# A nanobody against the phosphodiesterase CpdA

An aspartate stood at the end of a helix on the target, with a glutamate beside it and a loop running on beyond. The target was CpdA, a 3',5'-cyclic adenosine monophosphate phosphodiesterase from Pseudomonadota, and the binder was a nanobody. All structures and binding effects here are model predictions, not experimental findings.

Target sequence: MPGFIQITDAHIVSPGALAYSRSDTAEALRRAVETINAKLPHWGGIDCAIVTGDLTDHGTPEEYAHFLSIMDELALPWLAIPGNHDQRDPMRKALAGASWLPDAGPLHWVRDFGPFSVIGLDTLLEGAHHGMLCDAGMAFLDTTLSAIGDQPAIVATHHPYIHTGIPAMDADNLRNGAGVIARLEAHPGPVRMVSGHVHRAVAGQLGRVTCQISPATCHAVLTDHRAGLDPHLVLEPGAVTLHRWVEQPGAGLVSDVIPTGIFPGPWPFED

Starting nanobody: QVQLVESGGGLVQPGRSLRLSCAASGYTRPIRRMAWYRQAPGKQRELVASIVSKGYTNYADSVKGRFTISRDNGKNTVYLQMNSLKPEDTAVYYCNVNNPQYWGQGTQVTVSS

Co-folded model of the target and the binder:
């Protein structure tokens, strides 16, 4: 059964530094890589990882080199889109040689998994916290959805469109995401939208479009619904999300949030 | 400047074996992941097998039990032992070092009865 691992919001900083003076994002990403590598034999049939943005905390060449030094240990090939903490030119330069990487412009791509396709959309508006998909990106989505016919389509963005109830994060979502949702609702096949940005496991529904936010490998954003507050970080366990296609009547993408790290077990369910 | 030199390809009969090797040099980052990919005519390049510095391996389902990836860290060399070859294994095989960066020029493997 084909599938992918969603890795998101690694927020890698300079070697030896902590994000916000307390989050060891590099160690968190190393832990995620170790978890994936150790569990790959248990999952079978995983084609790649997809990194849904915020690879780095500041988008510097040093941070991309640091990110790569950790990801080079991942046993899976991977693709990426940028997040609001990334910068396109340093990211493109660091990833030079990747077959999926466009030579110029936004980092949009499509990956065919057989039973479904994943469409990576670059929602980065450099200098802003919120996301936007430019007209060329909307056209890319139109062309790609037409080309895949009635095949299931998964759109991956850094910025989600659903509201989480965390006002500061919702204010900085994909501000023109209504256009993406409208296109997905018009698609003749099954649709999903997967995203990062919020550093929490959140699921919602917009019409027939299932929207899912994956937790980060590093720190979480505190779930706080009070208005007028800045967001706060909490050192909850990091995670990755396993997405795989289930072959049965009404087939669809199944998503499983995998906490990263070493935990006691596994043991059989026996007395 | 990174160079990847593949060798060991060729024409073989079904059921036979080949051993591919790839030596990496000039790499400026530590070599962590080494992998083999293949591309048949008209098809996308696909992962065959990978091995990381800590010894974790990953195999395509189509080659599990027949192919074995190994590495010699002292020589920065990765090997692919390909047993029980089938006509559908016919492809150009590419060496890859670290994600997503560097590719060899490829070596042709042809399995023909």
């Amino acid at each position: 059964m084909p599938g992918f691992i969603q890795i998101t919001d690694a927020h890698i900083v300079s070697p030896g530094a902590l994000a916000y003076s307390r989050s060891d994002t590099a160690e968190a990403l190393r832990r995620a890589v170790e978890t994936i590598n150790a569990k790959l034999p248990h999952w079978g049939g995983i084609d790649c990882a997809i990194v849904t943005g915020d690879l780095t905390d500041h988008g510097t060449p040093e941070e991309y080199a640091h990110f790569l030094s950790i990801m080079d240990e991942l046993a899976l090939p991977w693709l990426a889109i940028p997040g609001n903490h990334d910068q396109r030119d340093p990211m493109r330069k660091a990833l030079a040689g990747a077959s999926w990487l466009p030579d110029a412009g936004p980092l949009h791509w499509v990956r065919d998994f057989g039973p479904f396709s994943v469409i990576g959309l670059d929602t980065l508006l450099e200098g802003a916290h919120h996301g936007m998909l430019c007209d060329a990106g909307m056209a890319f989505l139109d062309t790609t959805l037409s080309a895949i016919g009635d095949q299931p389509a998964i759109v991956a963005t850094h910025h989600p469109y659903i509201h989480t109830g965390i006002p500061a994060m919702d204010a900085d979502n994909l501000r023109n995401g209504a256009g993406v949702i409208a296109r997905l609702e018009a698609h003749p096949g099954p649709v999903r939208m997967v995203s990062g940005h919020v550093h929490r496991a959140v699921a919602g529904q917009l019409g027939r479009v299932t929207c899912q936010i994956s937790p980060a490998t590093c720190h979480a954003v505190l779930t706080d619904h009070r208005a007028g507050l800045d967001p706060h970080l909490v050192l909850e366990p990091g995670a990755v999300t396993l997405h795989r296609w289930v072959e049965q009547p009404g087939a669809g993408l199944v998503s499983d949030v995998i906490p990263t790290g070493i935990f006691p077990g596994p043991w059989p369910f026996e007395d | 400047q990174v160079q990847l030199v593949e060798s060991g390809g060729g024409l073989v009969q079904p059921g036979r074996s080949l051993r591919l090797s790839c030596a990496a040099s000039g790499y400026t980052r530590p070599i962590r992941r080494m992998a083999w990919y293949r591309q048949a005519p008209g098809k996308q390049r696909e992962l065959v097998a990978s091995i990381v510095s800590k010894g974790y391996t990953n195999y395509a389902d189509s080659v599990k039990g027949r192919f074995t990836i190994s590495r010699d860290n002292g020589k920065n060399t990765v090997y692919l032992q390909m047993n029980s070859l089938k006509p559908e294994d016919t492809a150009v095989y590419y060496c890859n070092v670290n994600n997503p960066q560097y590719w060899g020029q490829g070596t042709q493997v042809t399995v023909s009865s």

Both chains are numbered sequentially, without an antibody numbering scheme. The acidic pair was the target's D72 and E73, and the loop ran from L74 to P77. A neighbouring target helix presented E34, N37, A38 and L40. Each nanobody mutant was built on, and compared with, the incumbent, the best design up to that point.

## R32H and V52R

R32 in CDR1 lay against the target's D72 and formed a salt bridge with E73, while V52 in CDR2 rested on E73 and A75. Together, R32H and V52R were expected to weaken the complex greatly. No reliable pose emerged. Lost charge at 32 or crowding at 52 could have been responsible.

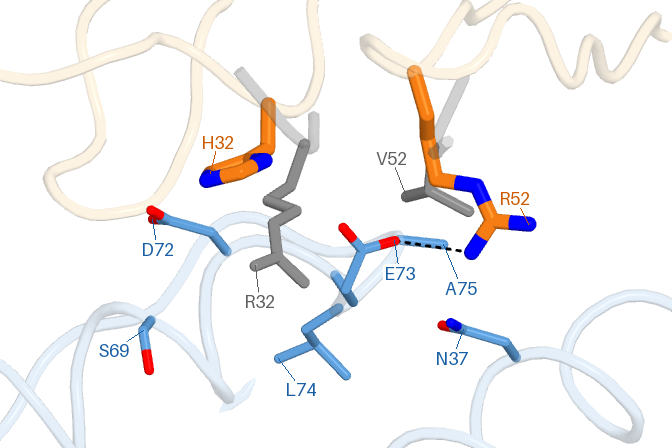
R32H and V52R near the target's D72, E73 and A75, with old side chains gray, new ones orange and target residues blue. The close-ups each come from a single predicted structure, whose polar contacts are dashed; only those that persist from model to model count as bonds in the text.

## P30F and R32S

P30 in CDR1 had no steady contact, whereas R32 engaged the target's acidic pair. Modelled in complex, the P30F/R32S mutant seemed a weaker binder. F30 only grazed E73, and S32 replaced the salt bridge with a hydrogen bond. The binder's R33 and N98 lost their hydrogen bonds to D72, so the damage apparently spread beyond the substituted positions.

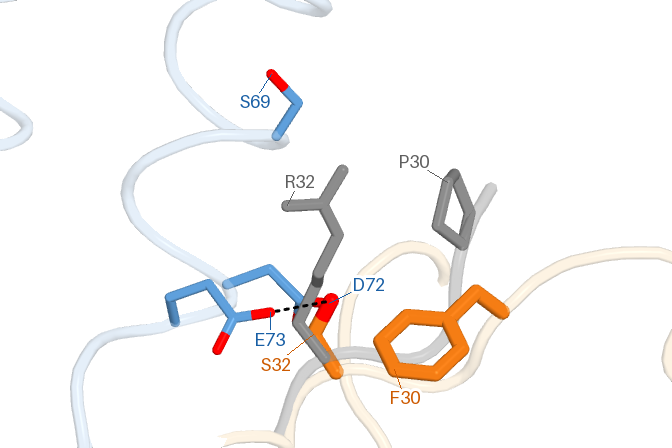
P30F and R32S beside the target's S69, D72 and E73.

## Y56K and N98T

Y56 in CDR2 lay across the target's E34, N37 and A38, hydrogen bonding to E34, and N98 in CDR3 bonded to D72. Predicted binding was sharply diminished by Y56K with N98T. The mutant could not be placed with confidence, and with both contacts altered, neither substitution could be singled out.

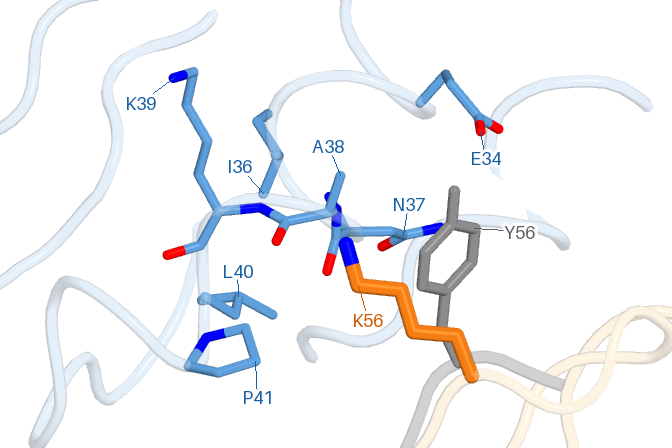
Y56K near the target's E34, N37 and A38, with the mutant laid onto the earlier design's pose.

## Y56I

This mutant changed only the tyrosine lying on the target's E34, N37 and A38. Carrying Y56I, the binder was predicted to attach far less firmly. Again there was no dependable pose. Isoleucine is hydrophobic but has neither a flat ring nor a hydroxyl, and this helix probably favored one or both.

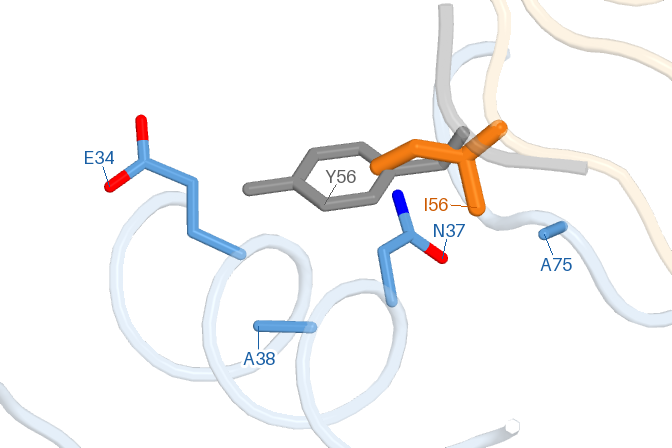
Y56I beside the target's E34, N37 and A38.

## P30A

P30 made no lasting contact with the target. The P30A mutant was computed to bind about as tightly as the incumbent, which stayed. Alanine made no steady contact either, and the loop apparently managed without proline's rigidity.

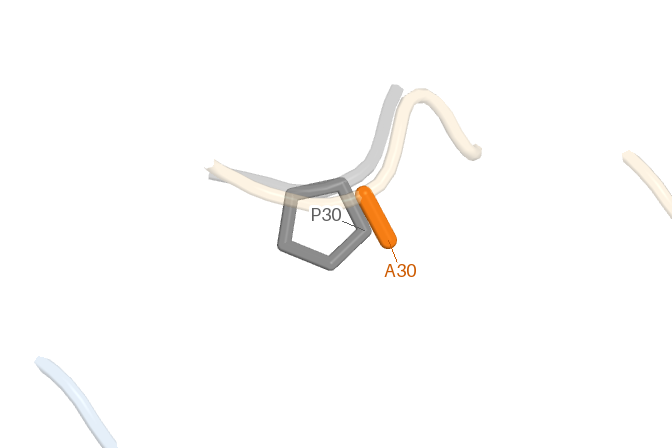
P30A, with no target residue close enough to be drawn.

## R29Y and N99H

R29 in CDR1 touched the target's L68 and formed a salt bridge with D72. N99 in CDR3 bonded to the target's L76 backbone and rested on W78. When R29Y and N99H were modelled, the complex was about as stable as before, and neither was kept.

The pose shifted, however. Y29 had no steady contact, R32 lost its salt bridge and N98 left D72. H99 now lay against L68 and hydrogen bonded to D72, perhaps compensating.

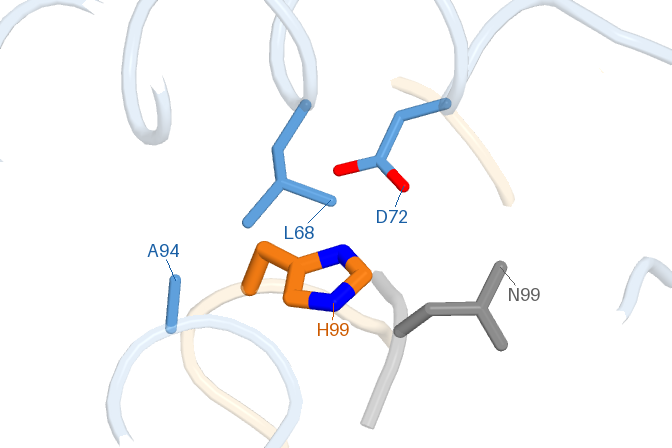
N99H near the target's L68, D72 and A94, with the old binder laid onto the new pose.

## N98S

N98 rested against the target's D72 and hydrogen bonded to it. N98S was expected to weaken the complex. Serine scarcely reached D72, and although the binder's N99 moved onto that aspartate, it gave up the L76 backbone. R29's salt bridge and R33's backbone bond to D72 also went. Asparagine's extra reach probably helped organize this cluster.

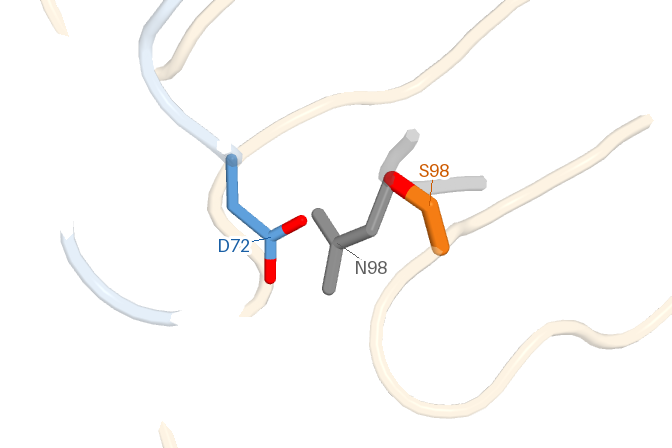
N98S beside the target's D72.

## R33N

R33 in CDR1 made a backbone-to-backbone hydrogen bond with the target's D72, bonded to the L74 and A75 backbone, and lay on A75. In the model, the R33N mutant appeared a stronger binder, and it became the incumbent.

N33 kept only the L74 bond, but other binder residues gained. Framework Y37 met the target's P77, N58 bonded to the A75 backbone and D61 to the G45 backbone. Removing a long, charged side chain from this uncharged loop may have let the surfaces settle together.

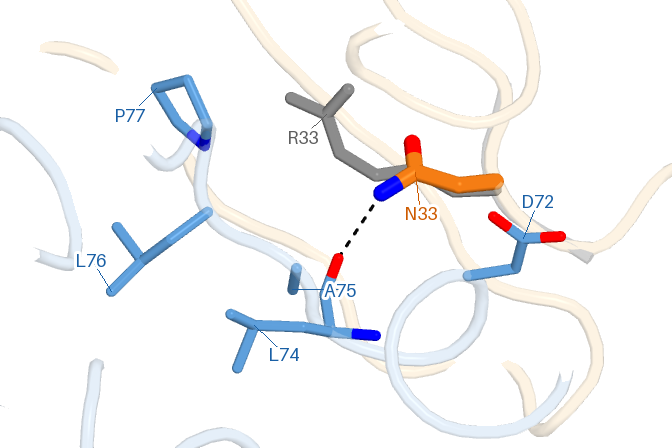
R33N beside the target's D72 and the loop from L74 to P77.

## V52T and N58Y

V52 rested on the target's E73 and A75, while N58 in CDR2 touched L40 and A75 and bonded to the A75 backbone. Predicted binding was enhanced by V52T with N58Y, and both were carried forward.

T52 stayed on A75. Y58 lay against the target's L40 and L76 and hydrogen bonded to the G45 and I46 backbone. Tyrosine plausibly suited a spot with leucines beside exposed peptide groups, though the gain belonged to the pair.

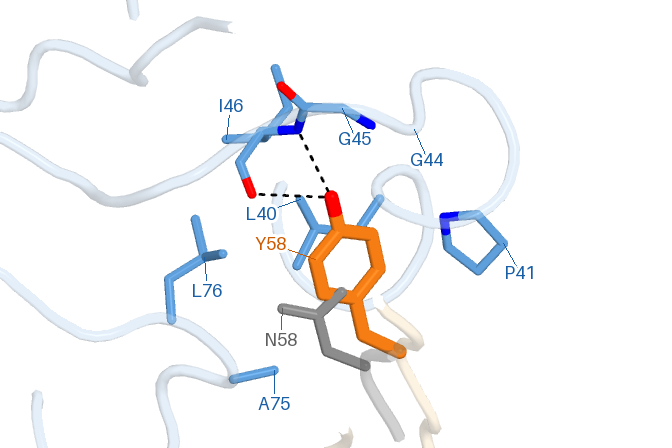
N58Y among the target's L40, G45, I46 and L76.

## Y58N and Q101D

Y58 spanned the target's two leucines and the G45–I46 backbone, and Q101 in CDR3 bonded to the target's A94 and A96 backbone. With Y58N and Q101D, the binder was predicted to hold much less firmly. No trustworthy pose was found. Earlier designs had docked with N58, so the new negative charge, close to backbone carbonyls, may have contributed.

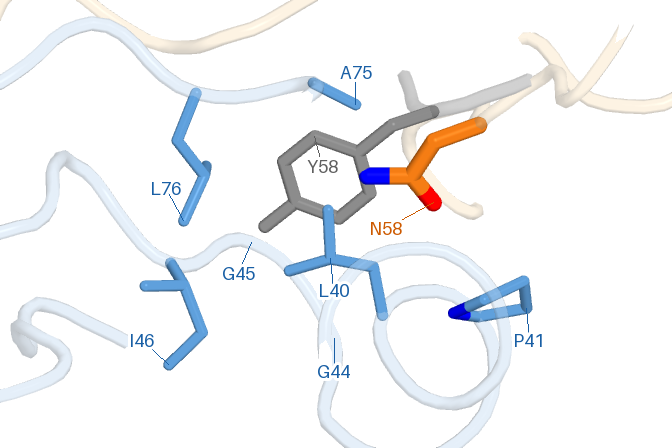
Y58N near the target's L40, G45, I46 and L76.

## R32K and P100L

By now R32 lay on the target's D72 and E73 without a salt bridge, and P100 in CDR3 touched the target's W78 and A98. The R32K/P100L mutant was computed to bind more tightly than the incumbent, and replaced it.

K32 stayed on the acidic pair and added a hydrogen bond to the target's S69 backbone. L100 had no steady contact, but neighbouring N99 gained bonds to the L74 and L76 backbone. Either the lysine's new bond or a more flexible CDR3 could have helped.

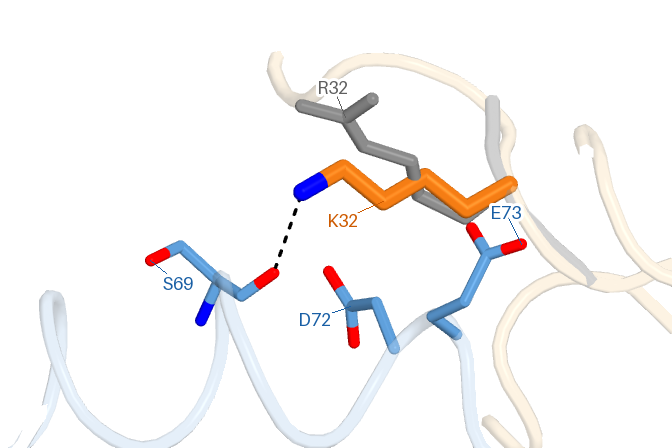
R32K beside the target's S69, D72 and E73.

## S53V and Y58Q

S53 in CDR2 bonded to the target's E73 through both side chain and backbone, and Y58 lay on L40 and L76. When S53V and Y58Q were modelled, the complex was severely destabilized. No convincing pose remained. Valine lacks serine's hydroxyl and glutamine lacks tyrosine's ring, and either loss may have mattered.

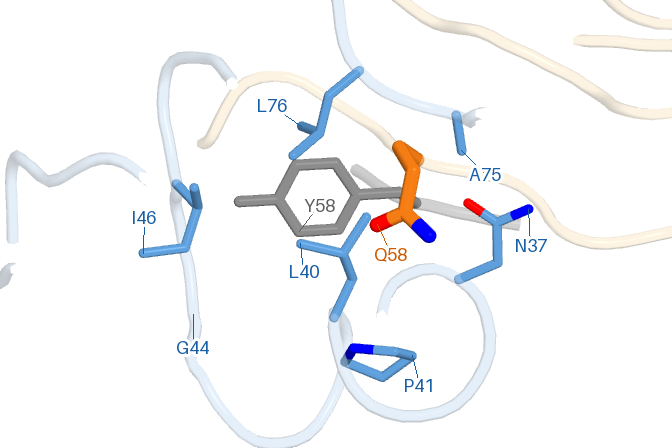
Y58Q near the target's L40, I46 and L76.

## Y56E and Y58F

Y56 covered the target's E34, N37 and A38, while Y58 reached from the leucines to the G45–I46 backbone. Y56E with Y58F was expected to weaken the complex greatly. E56 only brushed N37 and A38, possibly repelled by E34. F58, lacking a hydroxyl, lost the backbone bonds and touched only L40. The binder's T52 and K54 also lost hydrogen bonds to E73.

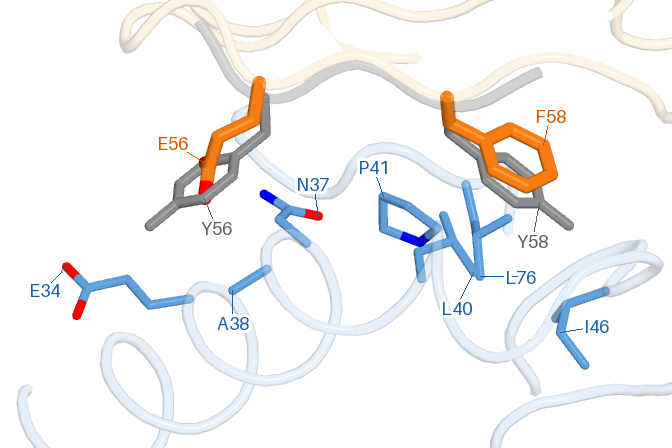
Y56E and Y58F near the target's E34, N37, A38, L40 and L76.

## R29G and N98H

R29 touched the target's L68, and both R29 and N98 engaged D72. Modelled in complex, the R29G/N98H mutant seemed a far weaker binder. G29 had no steady contact, although H98 kept the bond to D72. The binder's T52, Y58 and N99 each lost a hydrogen bond. R29 had been replaced before without a net cost, so its lost contacts did not fully explain this result.

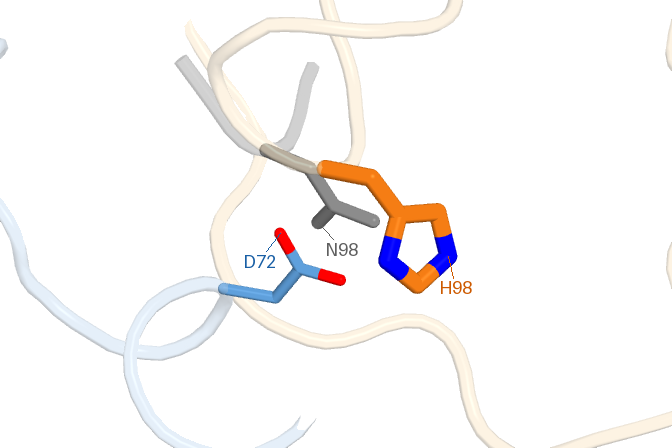
N98H beside the target's D72.

## Y58V

Only Y58 changed here, the residue resting on the target's L40 and L76 and bonding to the G45–I46 backbone. Predicted binding was greatly diminished by Y58V. Valine touched L40 alone, presumably being too short for L76 and having no polar group for the backbone.

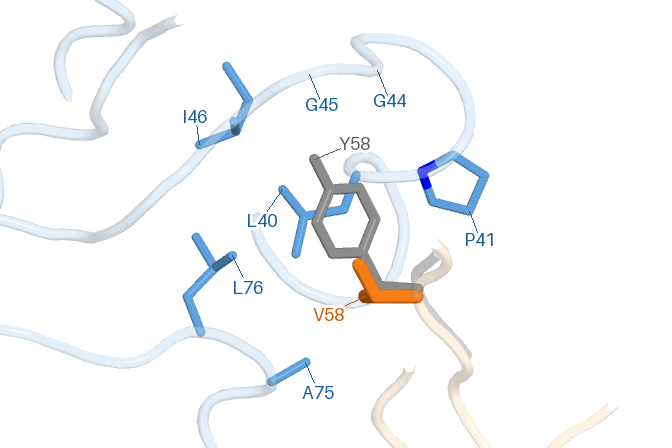
Y58V among the target's L40, G45, I46 and L76.

## The final design and what CpdA wants

The best design carried R32K, R33N, V52T, N58Y and P100L. It was predicted to bind far better than the starting nanobody, with a confidently modelled interface.

Final nanobody: QVQLVESGGGLVQPGRSLRLSCAASGYTRPIKNMAWYRQAPGKQRELVASITSKGYTYYADSVKGRFTISRDNGKNTVYLQMNSLKPEDTAVYYCNVNNLQYWGQGTQVTVSS

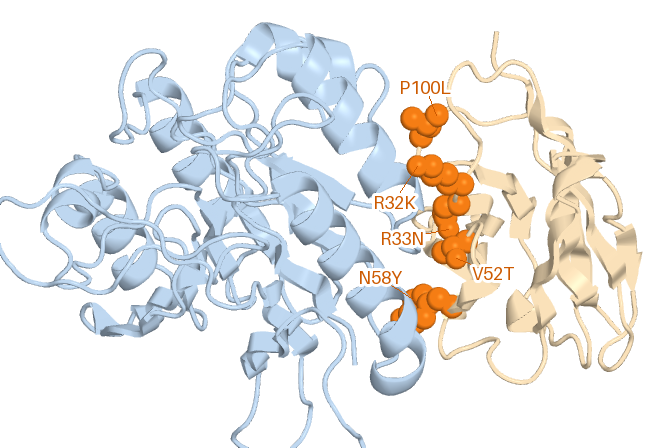
The whole final complex, target pale blue and binder pale orange, with side chains that differ from the start as orange spheres.

The predictions favored two tyrosines in CDR2: Y56 on the target's E34, N37 and A38, and Y58 between its L40, L76 and the G45–I46 backbone. Replacing either with a branched aliphatic residue was enough to cause a large predicted loss.

Around the target's D72 and E73, they favored hydrogen-bond donors and some positive charge. The binder's R29 and N98 held D72, K32 lay across both acids, and small hydroxyl side chains at 52 and 53 bonded to E73. Along the target's L74–P77 loop, asparagine suited binder position 33 better than arginine, and N99 bonded to exposed backbone. Position 30 tolerated alanine.

The models argued against losing either tyrosine or shortening N98 to serine. They also cautioned against acidic residues at 56 or 101, arginine at 52, and histidine or serine at 32, although each of those was tested only alongside another substitution.